Client: Which surface of the target, a Dabb family protein from a Bacteroidales bacterium, does this nanobody cover?

Target: MVRYCVMWKFKPSDGKTSKELAEDVKEKYESLLGLVPGLKSIEVGVNRNEGKTSYDAVMLADFDNWEALAAYKADTLRGNVIQYVKTIAEVRAKVEYER

Starting nanobody: QVQLVESGGGVVQPGRSLRLSCAASGSVSSLDLMGWYRQAPGKQRELVASIDIASGITNYADSVKGRFTISRDNSKNTMYLQMNSLKPEDTAVYYCYAVEYLRSGGTIRIKDDYWGQGTQVTVSS

Backbone model:
Amino acid sequence: MVRYCVMWKFKPSDGKTSKELAEDVKEKYESLLGLVPGLKSIEVGVNRNEGKTSYDAVMLADFDNWEALAAYKADTLRGNVIQYVKTIAEVRAKVEYER
Amino acid sequence: QVQLVESGGGVVQPGRSLRLSCAASGSVSSLDLMGWYRQAPGKQRELVASIDIASGITNYADSVKGRFTISRDNSKNTMYLQMNSLKPEDTAVYYCYAVEYLRSGGTIRIKDDYWGQGTQVTVSS
């Protein structure tokens, strides 16, 4: 099992706060479950806290193996979500590991 | 357990229409999403269309938008794919697909997924 973790900080845009954008991102990423082969579980947590070192959201996603993660990274439906996120993301960080 | 049975495939000329059906039986009340995949010779299986059972929200591959329509009849536990303006590149084996989620805390996971046997669609003159 491989876990893929991504954190974002969002800039307010389109009349929405960073937390409202985090909720939009949550819906978009979680909707990929069942549509992208090899994606076995997903959670996007919206941070309830504020602070200089706080990010706005985290995605935790599980895959069967590294090949499944690589296929996810190349997936067109996921690609559409990334294009949206790039318009609102200020900072992005990621970690990938075996569990 | 859920069983999926496709029907409605066949051989048609370009520009014609077909309607695929997928009958679901067994523990169908637990299903969260249904959809259609297709696989052409020498290609990977790709999502064609999906429908979220609770919300009715649909998704379509870009290659079929405006030509194909997914729908579901809750009373018959049957999903349909209306395929209009068929092209030779739509030639493939079409598979019915269904998923049951498990929601635990904030995590959503695939509890079970199900596949039909596939039905051949051939678009040729």

Consultant: It covers the end of a helix, the following loop with the target's Leu33 and Leu35, and the strand from Lys40 to Glu43. Numbering is sequential along each chain, not by an antibody scheme. None of these binders has been made or assayed, so structures and outcomes alike are predictions.

Client: Binder Ser50 in CDR2 grazes target Leu35, and Thr107 in CDR3 hydrogen-bonds to target Glu43. Where does Ser50Asn with Thr107Tyr stand relative to the starting sequence?

Consultant: Far behind in predicted binding. No reliable pose emerges, so I cannot blame either change yet.

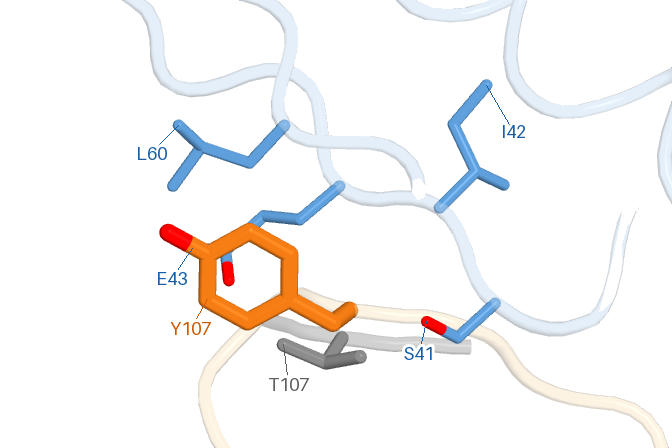
Thr107Tyr overlaid on the parent pose near target Ser41, Ile42 and Glu43, with the old side chain gray, the new orange and the target blue. Dashes in these pictures mark polar contacts in a single prediction; some don't hold up in repeat predictions, and the text doesn't count them.

Client: Binder Tyr97 brushes target Gly34, Tyr101 packs against target Leu33 and bonds to its backbone, and Ile108 touches target Glu30 and Leu33 while pairing backbones with Ile42. Do Tyr97Phe, Tyr101Glu and Ile108Leu push affinity up or down?

Consultant: Sharply down, by prediction, again without a trustworthy pose. A charge beside the target's greasy Leu33 may be costly, but the changes are not separated.

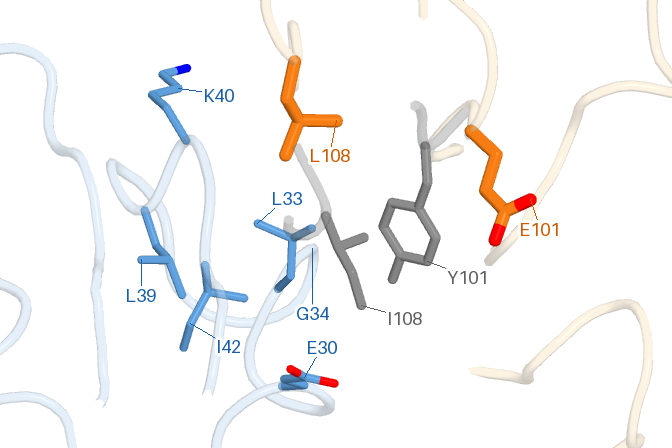
Ile108Leu and Tyr101Glu overlaid on the parent pose near target Glu30, Leu33 and Ile42.

Client: How does Ser50Asn alone, at that light contact with target Leu35, alter recognition?

Consultant: Predicted recognition worsens greatly, and the pose is uncertain. This change suffices for a large loss, perhaps because a bigger polar group fits poorly against leucine.

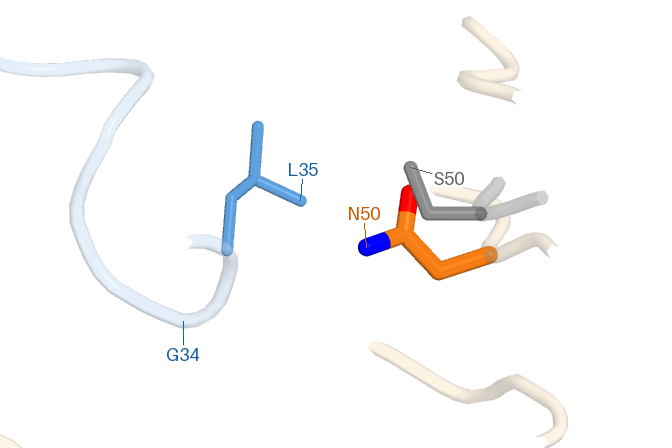
Ser50Asn beside target Gly34 and Leu35.

Client: Binder Ala54 has no steady partner, while Tyr101 holds target Leu33. Where does Ala54Arg with Tyr101Phe stand?

Consultant: Ahead in the predictions, so it becomes the parent sequence. Phe101 loses the hydrogen bond but lies against target Leu33 and Gly34, and the binder's own Leu33 also reaches Gly34. Arg54 finds no lasting contact. The ring may matter more than its hydroxyl, though neither change can claim the credit.

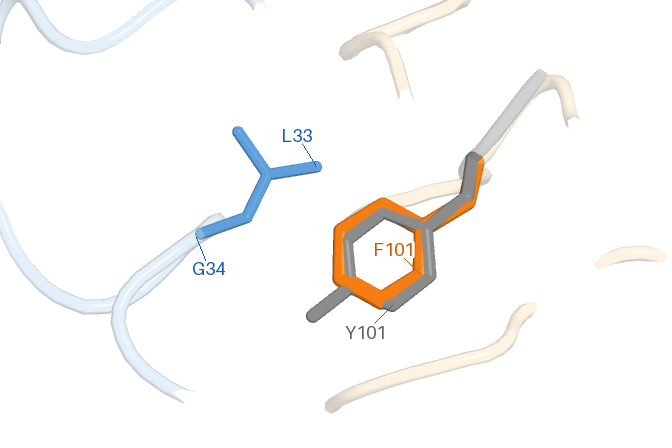
Tyr101Phe beside target Leu33 and Gly34.

Client: Binder Asp52 also lacks a steady contact. Does Asp52Thr move affinity up or down?

Consultant: Far up, as modelled, and it joins the parent sequence. Thr52 rests on target Ser31, binder Ser55 and Ile57 reach target Glu27, and Ser50 settles against Leu35. Hydrogen bonds to the backbones of target Leu35 and Lys40 are lost. Removing a negative charge probably lets CDR2 approach a helix bearing Glu27 and Glu30.

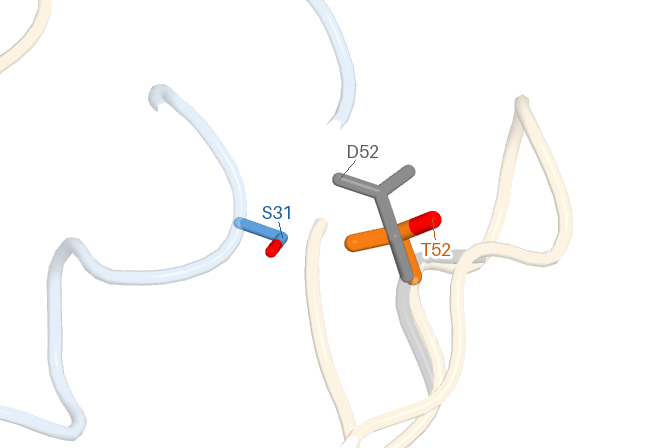
Asp52Thr beside target Ser31, with the old binder overlaid on the new pose.

Client: Binder Ile57 lies across target Glu27, Lys28 and Ser31, Phe101 on Leu33, and Arg109 on Ser41. How do Ile57Trp, Phe101Arg and Arg109Tyr alter recognition?

Consultant: It is predicted to worsen greatly. Trp57 retains only Lys28, Arg101 trades Leu33 for a bond to the Glu30 backbone, and Tyr109 stays on Ser41. Binder Asn59 loses target Ser31 and Leu35, suggesting a poorer fit along the helix.

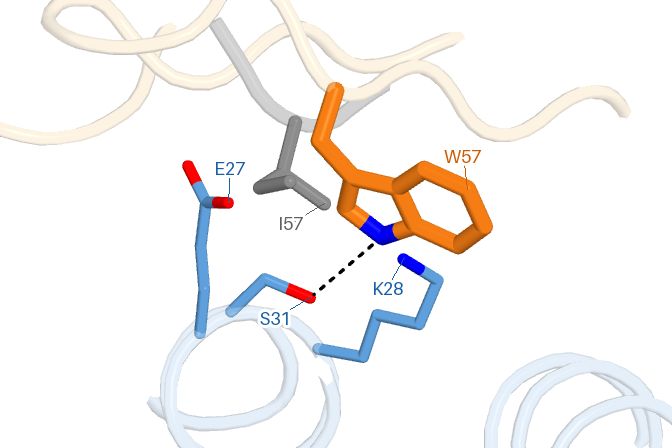
Ile57Trp near target Glu27, Lys28 and Ser31.

Client: Binder Asn59 hydrogen-bonds to target Ser31 and touches Leu35. Where does Asn59Gln stand?

Consultant: Far behind the parent sequence, computationally. Gln59 keeps Leu35 but loses the bond, and binder Ser50, Thr52 and Ser55 lose their contacts. One extra methylene seems to hold CDR2 away.

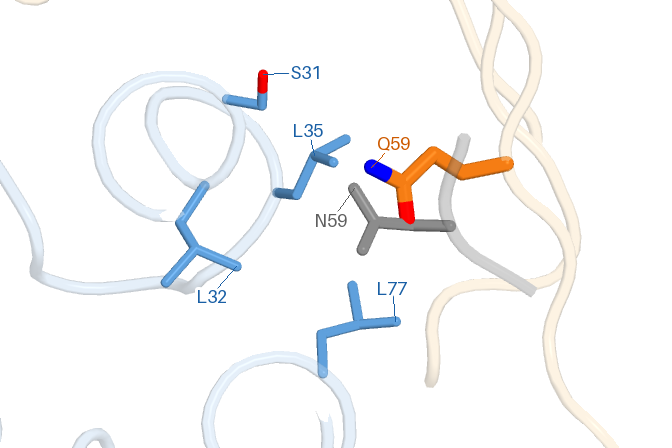
Asn59Gln near target Ser31, Leu35 and Leu77.

Client: And Thr107Val, where the binder bonds to target Glu43: up or down?

Consultant: Steeply down in predicted affinity. Val107 still touches Glu43 but cannot hydrogen-bond to it, and CDR2 contacts with target Ser31 and Leu35 fade. The two side chains have similar shapes, so the hydroxyl is probably what counts.

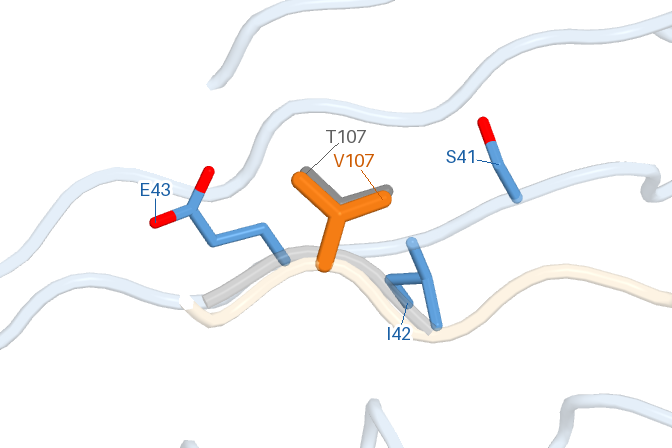
Thr107Val beside target Ser41, Ile42 and Glu43.

Client: Binder Ser50 sits against target Leu35, and Gly106 skims target Glu30, Ile42 and Glu43. How do Ser50Pro and Gly106Glu alter recognition?

Consultant: Modelled recognition is much worse. Pro50 keeps Leu35, and Glu106 forms a salt bridge with target Lys26 but also approaches the like-charged Glu30. Repulsion or a backbone strained by proline could explain why CDR2 loses contacts with the helix.

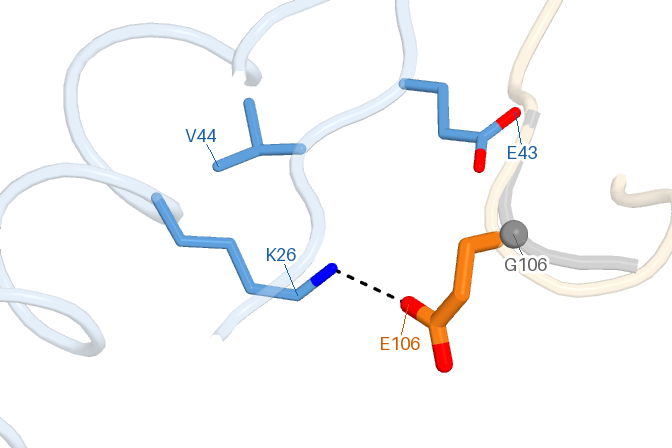
Gly106Glu near target Lys26, Glu43 and Val44.

Client: Binder Arg109 leans on target Ser41. Where does Arg109Lys stand?

Consultant: Far behind, by prediction. Lys109 keeps Ser41, yet binder Ser50, Thr52 and Ser55 lose their partners. Positive charge alone seems insufficient, and the local contacts do not explain that distant effect.

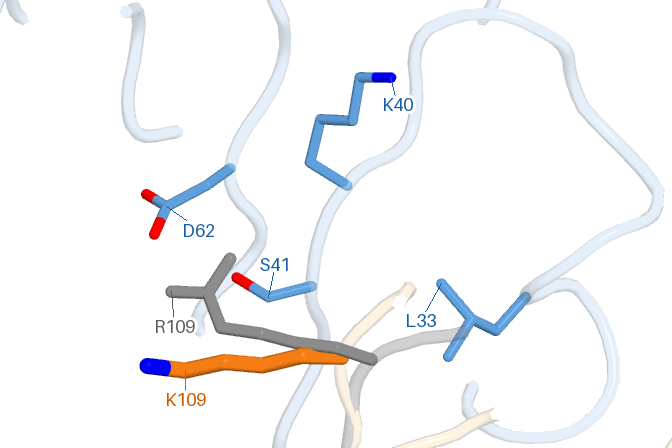
Arg109Lys near target Lys40, Ser41 and Asp62.

Client: Do Ser50Arg and Arg109Glu, at the contacts with target Leu35 and Ser41, push affinity up or down?

Consultant: The expected affinity falls a long way. Both contacts persist, but binder Leu33 leaves target Leu35, Leu47 leaves target Leu77, and Thr52 leaves target Ser31. Arg50 may crowd this patch, though either change could be responsible.

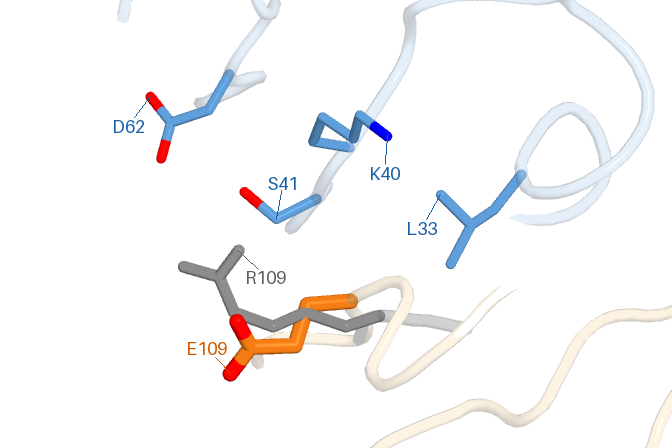
Arg109Glu near target Lys40, Ser41 and Asp62.

Client: Binder Lys111 makes no lasting contact. How does Lys111Arg alter recognition?

Consultant: Predicted recognition worsens greatly. Arg111 has no steady partner either, so the contacts offer no explanation.

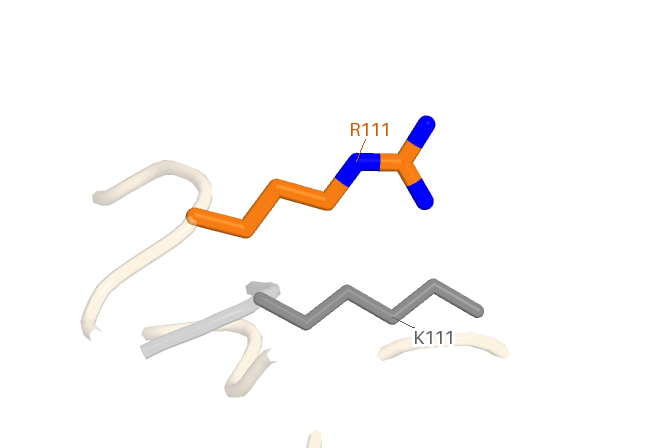
Lys111Arg, with no target residue close enough to draw.

Client: Binder Ser50 touches target Leu35, Ser55 touches Glu27, and Ile57 spans Glu27, Lys28 and Ser31. Where does Ser50Trp with Ser55Lys and Ile57Tyr stand?

Consultant: Far behind in modelled binding. Trp50 adds target Leu77, Lys55 forms a salt bridge with target Asp24, and Tyr57 hydrogen-bonds to that same aspartate. However, binder Thr52 and Asn59 both lose Ser31. The larger residues seem to displace CDR2, and the new contacts do not compensate.

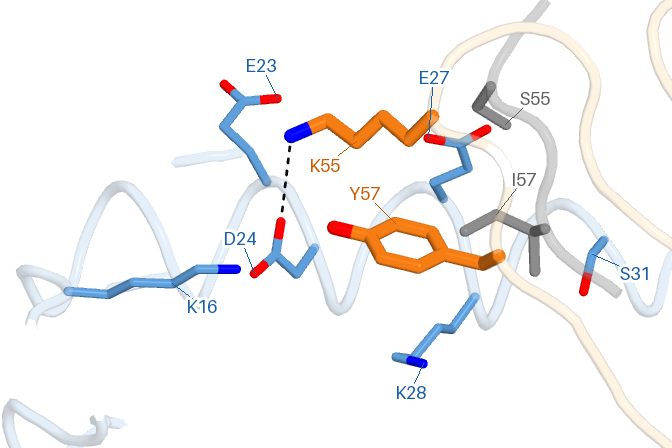
Ile57Tyr and Ser55Lys near target Asp24, Glu27, Lys28 and Ser31.

Client: Binder Ser55 meets target Glu27, Thr107 bonds to Glu43, and Ile108 nestles among Glu30, Leu33 and Ile42. Do Ser55Asn, Thr107Asn and Ile108Met send affinity up or down?

Consultant: Far down, in the predictions. Asn55 loses its contact, and Asn107 only skims the strand. Met108 keeps Leu33 and the backbone pairing, but not the packing against Glu30 and Ile42. The losses probably add up.

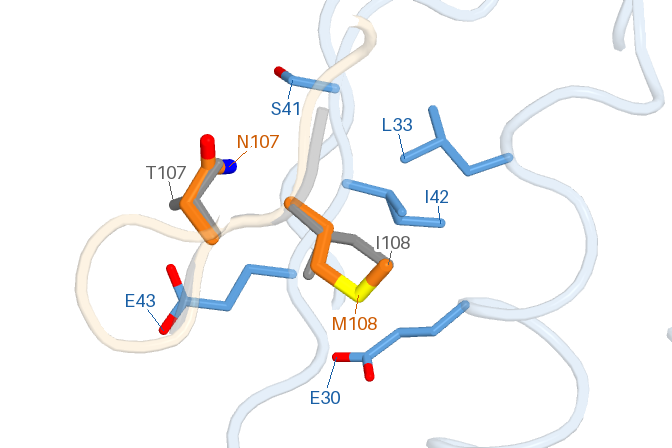
Ile108Met and Thr107Asn near target Glu30, Leu33, Ile42 and Glu43.

Client: How does Arg109Glu alone, at the contact with target Ser41, alter recognition?

Consultant: Computed recognition is much worse, although Glu109 still touches Ser41. The nearby target Asp62 might repel it, but the contacts do not establish that.

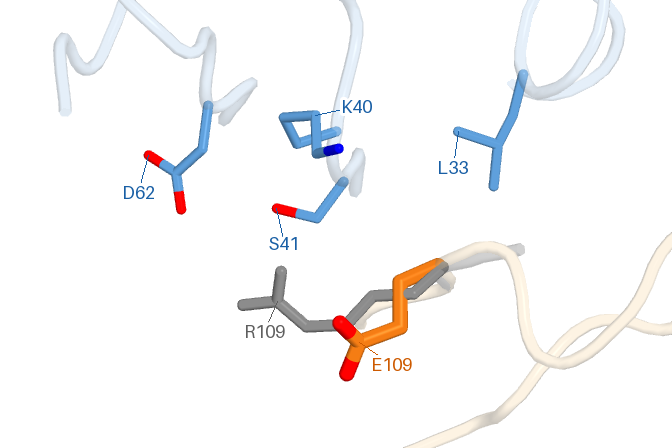
Arg109Glu near target Leu33, Lys40, Ser41 and Asp62.

Client: Binder Ser55 touches target Glu27, Phe101 covers Leu33, and Ile108 meets Glu30, Leu33 and Ile42. Where does Ser55Asp with Phe101Gly and Ile108Tyr stand?

Consultant: Far behind by prediction, with no dependable pose. An acid facing Glu27, a missing ring and extra bulk at 108 are all plausible causes.

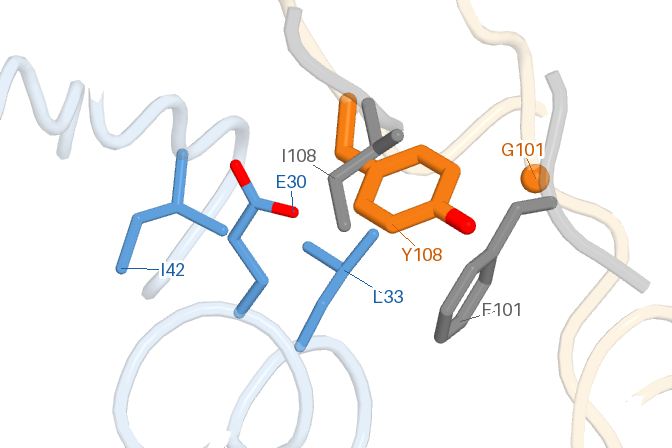
Ile108Tyr and Phe101Gly near target Glu30, Leu33 and Ile42.

Client: Binder Phe101 rests on target Leu33, Arg109 on Ser41, and Asp113 has no steady partner. Do Phe101Tyr, Arg109Gln and Asp113Val push affinity up or down?

Consultant: Up, as predicted, and all three are kept. Tyr101 regains its bond to the target's Leu33 backbone, Gln109 keeps Ser41, and Val113 makes no lasting contact. The restored bond may help, but its share is unknown. Position 109 apparently does not require a positive charge.

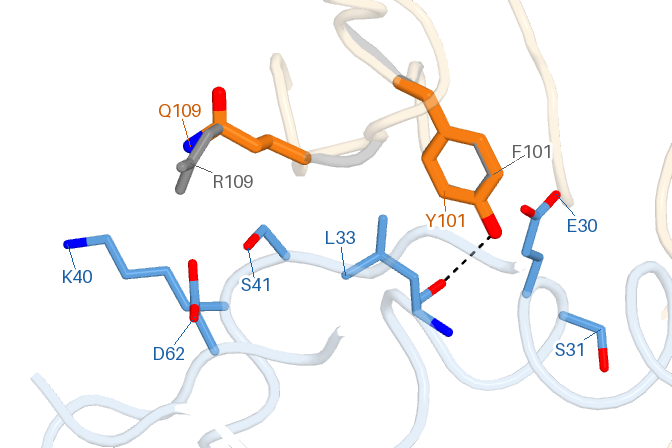
Arg109Gln and Phe101Tyr near target Leu33, Lys40 and Ser41.

Client: Which design is best overall?

Consultant: That one, which differs from the start by Asp52Thr, Ala54Arg, Arg109Gln and Asp113Val. It is predicted to bind far better, with a confidently modelled interface.

Final nanobody: QVQLVESGGGVVQPGRSLRLSCAASGSVSSLDLMGWYRQAPGKQRELVASITIRSGITNYADSVKGRFTISRDNSKNTMYLQMNSLKPEDTAVYYCYAVEYLRSGGTIQIKDVYWGQGTQVTVSS

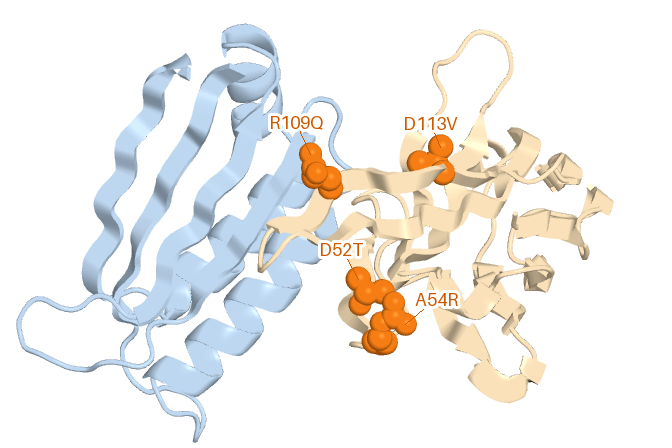
The final complex, with the target pale blue, the binder pale orange and side chains differing from the start as orange spheres.

Client: So what does this target want from a binder?

Consultant: The predictions favor hydrophobic cover for the target's Leu33 and Leu35, supplied by binder Leu33, Leu47, Ile108, Ile110 and an aromatic ring at 101. Along the helix and loop they favor compact, uncharged CDR2 residues: Ser50, Thr52, Ser55 and Ile57, with Asn59 bonding to target Ser31. On the strand they favor Thr107's hydroxyl facing target Glu43, Ile108's backbone pairing with Ile42, and arginine or, in combination, glutamine at 109.

They argue against aspartate at 52, lysine or glutamate at 109, and probably bulk at 50 or 57. Even mild changes such as Asn59Gln and Lys111Arg fare poorly, and a new salt bridge is no guarantee of better predicted binding.